The target was a CdiI immunity protein domain-containing protein from Actinomycetota.

Target sequence: MPYQPMTLAELAGHLSAAADDEYRWRMIAEFLEEYRHEPPDVRASLLVTEPDSTGDERWDVFLAALAEHLAARDHHAGPSWADGRRLARFWFPFNTPAARVDAIVHAPAAFRGRGVFVAPQELEVA

Starting nanobody (VHH), numbered sequentially along the chain: QVQLQESGGGLVQAGGSLRLSCAASGSIFGVDFSGWYRQAPGKEREFVAAIIDEDEINYRDSVKGRFTISRDNAKNTVYLQMNSLKPEDTAVYYCAALFLVRGRLNLYWGQGTQVTVSS

Predicted complex (target, then binder):
Amino acid sequence: MPYQPMTLAELAGHLSAAADDEYRWRMIAEFLEEYRHEPPDVRASLLVTEPDSTGDERWDVFLAALAEHLAARDHHAGPSWADGRRLARFWFPFNTPAARVDAIVHAPAAFRGRGVFVAPQELEVA
Amino acid sequence: QVQLQESGGGLVQAGGSLRLSCAASGSIFGVDFSGWYRQAPGKEREFVAAIIDEDEINYRDSVKGRFTISRDNAKNTVYLQMNSLKPEDTAVYYCAALFLVRGRLNLYWGQGTQVTVSS
Repeated sequence: MPYQPMTLAELAGHLSAAADDEYRWRMIAEFLEEYRHEPPDVRASLLVTEPDSTGDERWDVFLAALAEHLAARDHHAGPSWADGRRLARFWFPFNTPAARVDAIVHAPAAFRGRGVFVAPQELEVA
Repeated sequence: QVQLQESGGGLVQAGGSLRLSCAASGSIFGVDFSGWYRQAPGKEREFVAAIIDEDEINYRDSVKGRFTISRDNAKNTVYLQMNSLKPEDTAVYYCAALFLVRGRLNLYWGQGTQVTVSS
């Protein structure tokens, strides 16, 4: 079977099935690592299919933000399924006082605009 | 369209007090985020105080007990009362706020106001 990178919709399945946030962040890191090694047309195809709900609105909105963020870095509009998805209340995936105030200032626009306050370091892979 | 303007900075002796104001135009302070950051020459901008959501208040440890953040909704203004000032509080102080614009939260900064605390 030829190598097939994880789609964002498949990532949603892993986030839904995850027992804890440590596993969720590991799967996000794996997705991001595979994504960055693909040519632009493959990268766009990984975002196009609307994910099923993870069962948690916060993670559902996170995925919409991630799709927009990645598409913007590739100089493309995000997929239409992500449009208009935002949280009514702020969510800080890393919720110490220091992490909260850092994320307010530094969260990428696609995340901050949707009420998801994550620092860009958490979206980087080695 | 949305603008933040700080005022109230100046020169003060150590142990003194200042009250900073941040007035918004083009939007109204709400339940979002509003706060104060500061930047000394050659240093990165650092957090000072914030109101998050409706009334969660956070302070940098080095200013806790000396500084008080507050908001006056009638005047659409956020304040920073700074007491017991020390020379290490010398910096340009910036107001920051989140406003909902075109259905998205955006972060806005004021132009800054200089606070200088002399020994």

All structures, and every gain, loss or lack of change, were computed rather than measured.

## Mutant 1: D53E

Binder D53, in CDR2, had no steady contact with the target. Following D53E, the binder was predicted to bind far more strongly, and this mutant became the parent. E53 lay against target F90, and binder L98 gained contact with target I104. The extra methylene probably let the side chain reach the aromatic ring while keeping its charge.

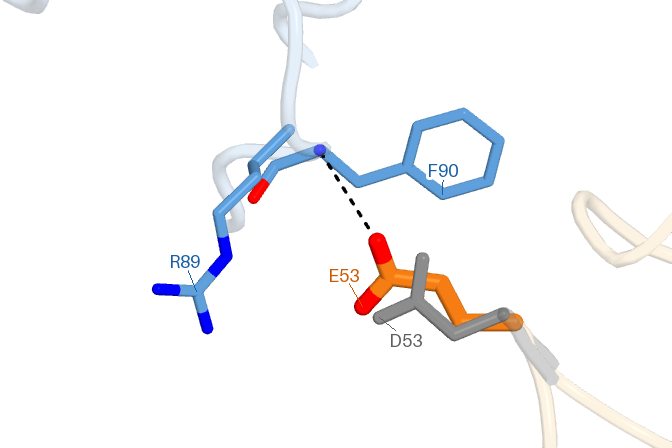
D53E beside target R89 and F90, with the old side chain gray, the new one orange and target residues blue. In every panel, a dashed line is a polar contact in that particular model; a bond that most other predictions lack is treated as absent in the text.

## Mutant 2: L105N

In CDR3, binder L105 touched target F90 and G113 and shared a backbone-to-backbone hydrogen bond with G113. The modelled complex bearing L105N was about as tight as that of the parent, which was retained. N105 stayed anchored to G113 and added hydrogen bonds to the backbone of target R112 and G113, but left F90, while binder L107 lost target V105. Polar gains may have offset the lost packing.

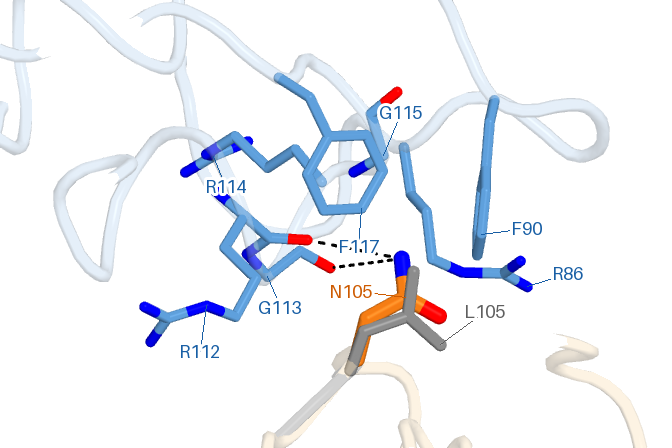
L105N with target F90, R112, G113 and their neighbours.

## Mutant 3: D32R

Binder D32, in CDR1, rested against target F90. Once D32R was introduced, the binder was expected to bind more tightly, and the substitution was carried forward. R32 kept the F90 contact and hydrogen-bonded to the backbone of target A88. Binder I52 also met F90, while binder L100 lost target R86. Arginine probably helped by reaching a backbone carbonyl with a donor group that aspartate lacks.

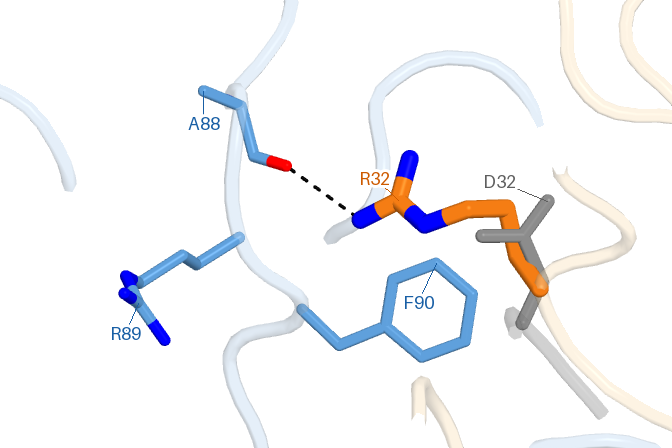
D32R near target A88, R89 and F90.

## Mutant 4: E53V, E56F, R104M

In the parent, E53 touched target F90 and hydrogen-bonded to its backbone. Binder E56 and R104 formed salt bridges with target R100 and E68, respectively, with R104 also near the like-charged target R114. Following these substitutions, predicted binding was far weaker, and the parent stood. The mutant could not be placed reliably on the target, so its contacts were unknown. Removing these charged groups together plausibly cost the binder its anchoring, but no single substitution could be blamed.

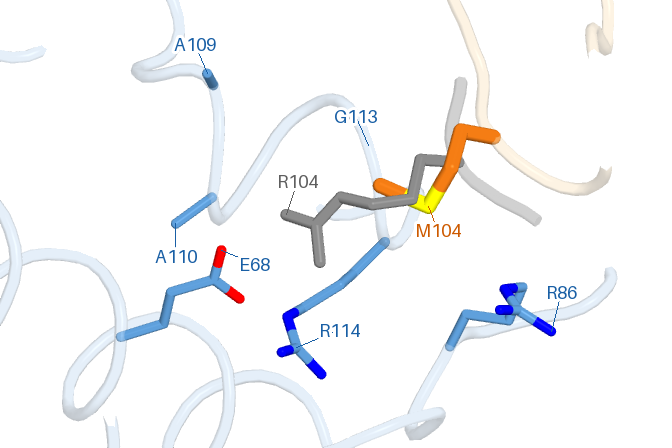
R104M with target E68, R114 and nearby residues.

## Mutant 5: E53D

This reversion shortened binder E53, which engaged target F90 through packing and a hydrogen bond to its backbone. The complex bearing E53D was computed to be far looser, so glutamate stayed. D53 only grazed target R89 and F90, and binder Y37 lost its hydrogen bond to the backbone of target V101. With charge unchanged, the result again pointed to reach.

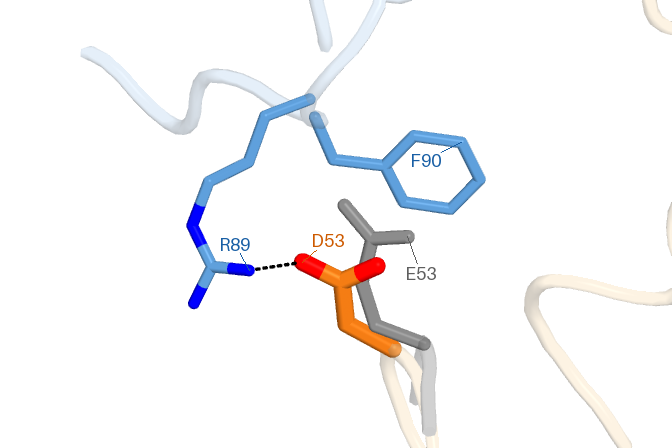
E53D beside target R89 and F90.

## Mutant 6: S34G, E53N, E56D

Binder S34, in CDR1, had no steady target contact, while E53 engaged target F90 and E56 paired with target R100. With all three substitutions in place, the binder was predicted to bind far more loosely, and none was kept.

G34 made no steady contact, D56 preserved the salt bridge, and binder N58 gained a hydrogen bond to R100. N53 touched F90 without bonding to its backbone. A shorter residue 53 was a plausible cause, although glycine's flexibility or the shorter acid at 56 could have contributed.

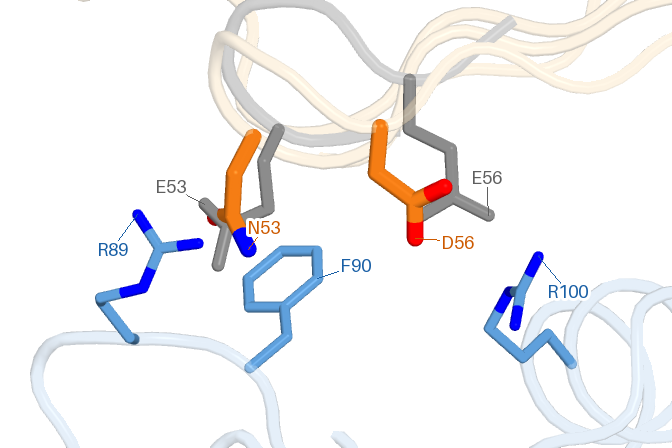
E53N and E56D with target R89, F90 and R100.

## Mutant 7: L105D

Binder L105 still sat against target F90 and G113. Following L105D, the binder was expected to bind about as strongly as before, and the parent was unchanged. D105 retained the F90 contact and the backbone bond to G113. Binder R104 gained contact with G113, binder I52 lost F90, and binder R32 lay near the like-charged target R86. The tolerance for a charge suggested that this position relied mainly on its backbone.

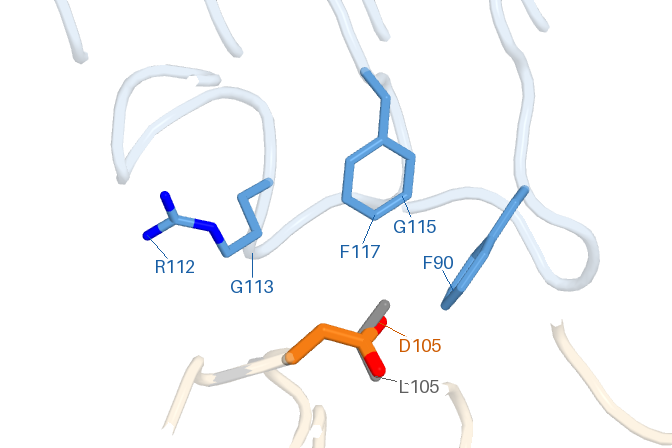
L105D among target F90, R112, G113, G115 and F117.

## Mutant 8: N58E

In CDR2, binder N58 only brushed target P97 and V101. The modelled complex bearing N58E was tighter, and this mutant became the parent. E58 settled against P97 and formed a salt bridge with target R100. Either the longer side chain or its complementary charge could have helped, and this substitution did not separate them.

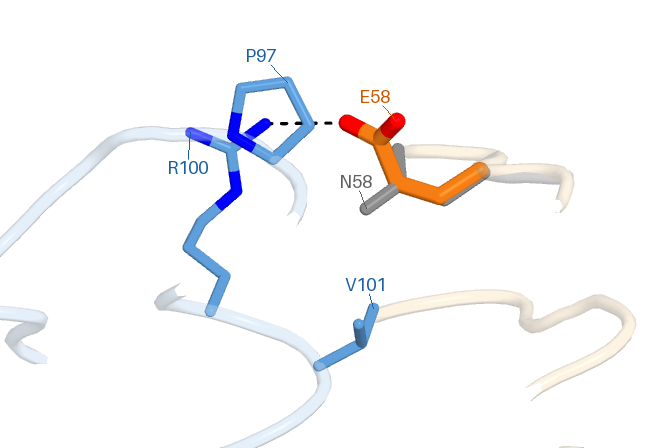
N58E near target P97, R100 and V101.

## Mutant 9: F33Y, L98I, L105N

Binder F33 touched target I104, binder L98 lay among target F90, I104, R112 and F117, and binder L105 met target F90 and G113. Once these substitutions were made, the binder was computed to bind more tightly, and all were carried forward.

Y33 and I98 kept their predecessors' partners, while N105 again traded F90 for hydrogen bonds to the target backbone. Binder E53 and R104 gained contact with target R89 and G113, respectively, and binder R32 neared target R86. Binder Y37, I52 and L107 lost their respective contacts with target V101, F90 and V105. Since L105N alone had been neutral, a better fit at 98 or 33, or a joint effect, seemed possible.

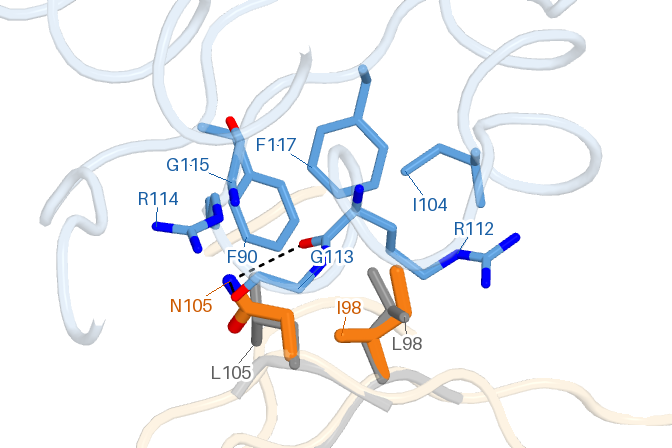
L105N and L98I with target residues including F90, I104, R112 and F117.

## Mutant 10: Y33F

This reversion removed the hydroxyl from binder Y33, which leaned on target I104. Following Y33F, predicted binding was about as strong as before, and the parent kept tyrosine. F33 still met I104, binder Y37 regained its bond to the target V101 backbone, and binder L107 regained target V105. The hydroxyl appeared dispensable, leaving L98I a likelier contributor to the preceding gain, though it was not tested alone.

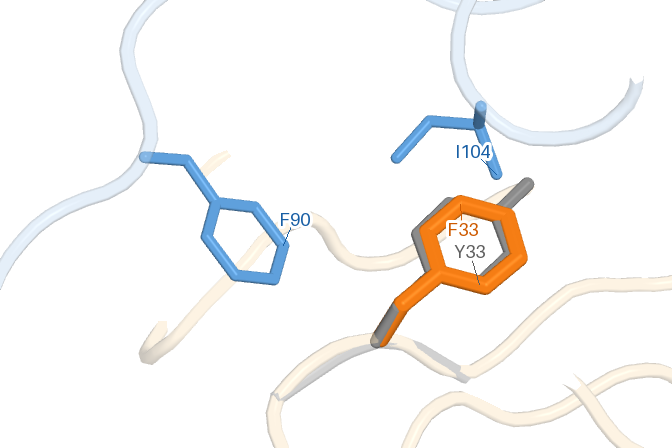
Y33F beside target F90 and I104.

## Mutant 11: G103Q

Binder G103, in CDR3, hydrogen-bonded to target R86 through its own backbone. The complex bearing G103Q was predicted to differ little in tightness from that of the parent, so glycine remained. Q103 preserved that bond and added one from its side chain to R86. The cost of ordering and desolvating a flexible glutamine may have cancelled the benefit.

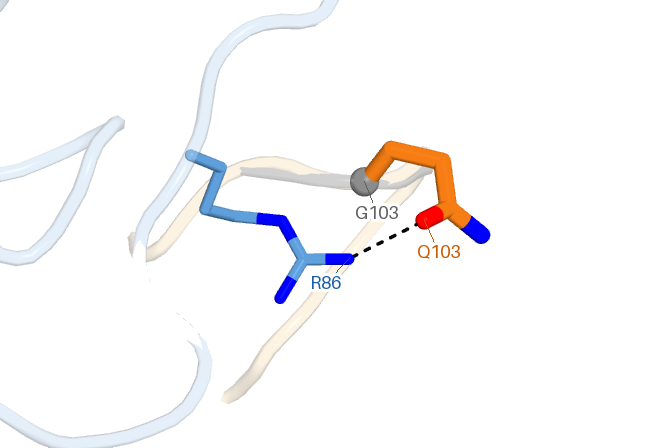
G103Q next to target R86.

## Mutant 12: E58L

Binder E58 formed a salt bridge with target R100. With E58L in place, the binder was expected to bind much as before, and the parent was retained. L58 only skimmed target P97 and V101, while binder N105 gained contact with target F90. The salt bridge therefore seemed inessential in this background, and the contacts did not explain why glutamate had beaten asparagine yet only matched leucine.

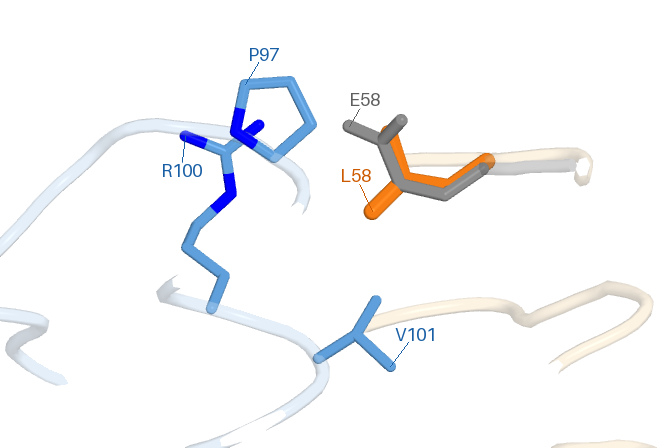
E58L near target P97, R100 and V101.

## Mutant 13: N105Y

Binder N105 hydrogen-bonded to the backbone of target R112 and G113. Following N105Y, computed binding strength was about the same, and asparagine stayed. Y105 spread across target R86, F90 and G113 through G115, hydrogen-bonded to the target L87 backbone, and kept the backbone bond to G113. Binder I98 lost target R112, and binder R32 no longer lay near R86. Broader packing apparently did no more than replace the interactions given up.

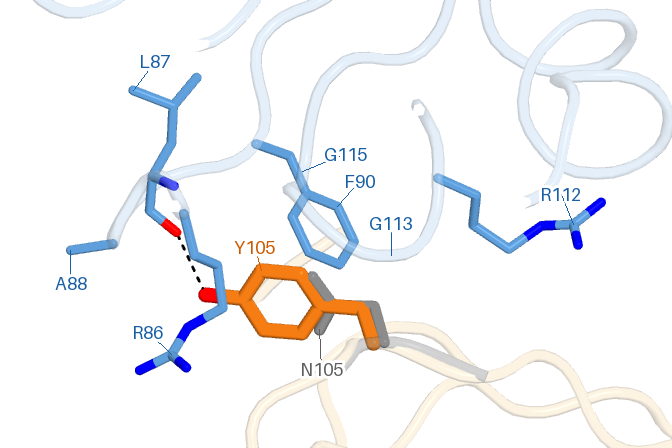
N105Y with target residues including R86, L87, F90 and G113.

## Mutant 14: L107F

Binder L107, in CDR3, rested on target R112. The modelled complex bearing L107F was about as tight as before, so the substitution was not kept. F107 touched target I104 and V105 as well as R112, but binder W109 lost V105. The larger ring may simply have taken over surface that its neighbour had covered.

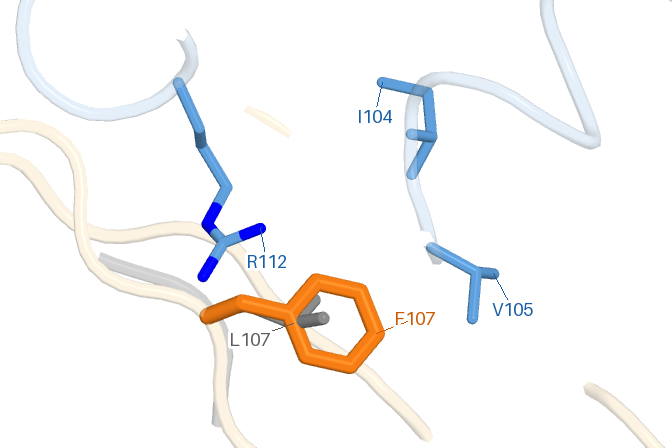
L107F beside target I104, V105 and R112.

## Mutant 15: R32L, E53Y, N105F

Binder R32 and E53 both touched target F90 and bonded to the target backbone at A88 and F90, respectively, while binder N105 bonded to it at R112 and G113. Once these substitutions were introduced, the binder was predicted to bind far more loosely, and the parent stood.

L32 kept F90 but lost the A88 bond, Y53 retained glutamate's contacts, and F105 packed much as tyrosine had. Binder I52 lost target F92, and binder I98 lost target R112. Lost hydrogen bonds or crowding around F90 could have been responsible, but the individual effects were not separable.

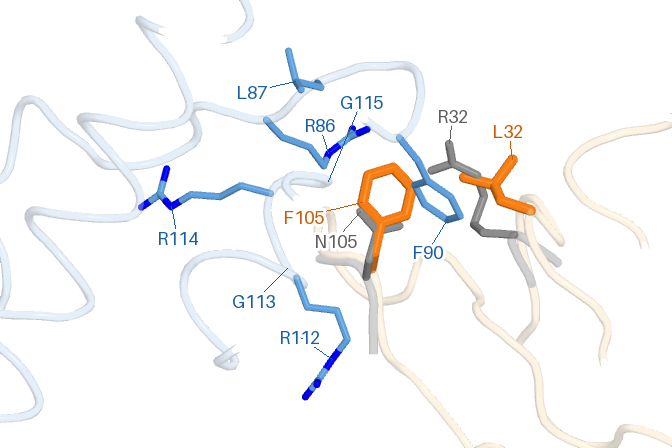
N105F and R32L with target R86, F90, R112 and surrounding residues.

## The best design

Mutant 9 was the best overall, carrying D32R, F33Y, D53E, N58E, L98I and L105N. It was predicted to bind far more strongly than the starting nanobody, through a confidently modelled interface.

Final sequence: QVQLQESGGGLVQAGGSLRLSCAASGSIFGVRYSGWYRQAPGKEREFVAAIIEEDEIEYRDSVKGRFTISRDNAKNTVYLQMNSLKPEDTAVYYCAAIFLVRGRNNLYWGQGTQVTVSS

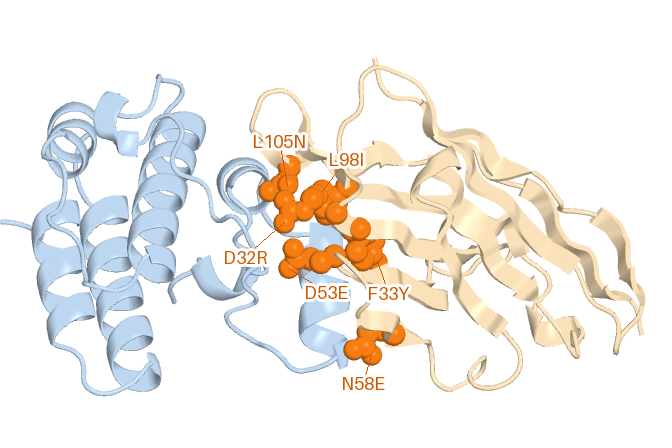
The final complex, with the target pale blue, the binder pale orange and side chains that differ from the start as orange spheres.

## What the predictions favored

The predictions favored surrounding target F90 with side chains that combined packing with hydrogen bonds to the nearby backbone. Glutamate at binder 53 had the clearest support, followed by arginine at 32. An aliphatic residue at binder 98 covered target F90, I104, R112 and F117, with isoleucine possibly preferable, and either phenylalanine or tyrosine at binder 33 served against I104.

Glutamate at binder 58, facing target R100, was favored over asparagine, although leucine later matched it. The best design also kept binder R104 paired with target E68, and framework Y37, F47 and W109 over target V101 and V105, but none of these was varied alone.

Binder 103 and 105 held the target through their backbones and tolerated each single substitution tried. Extra contacts there or at 107 brought no predicted gain. The changes to avoid were shortening E53 to aspartate and replacing it together with other polar residues, which greatly weakened predicted binding every time.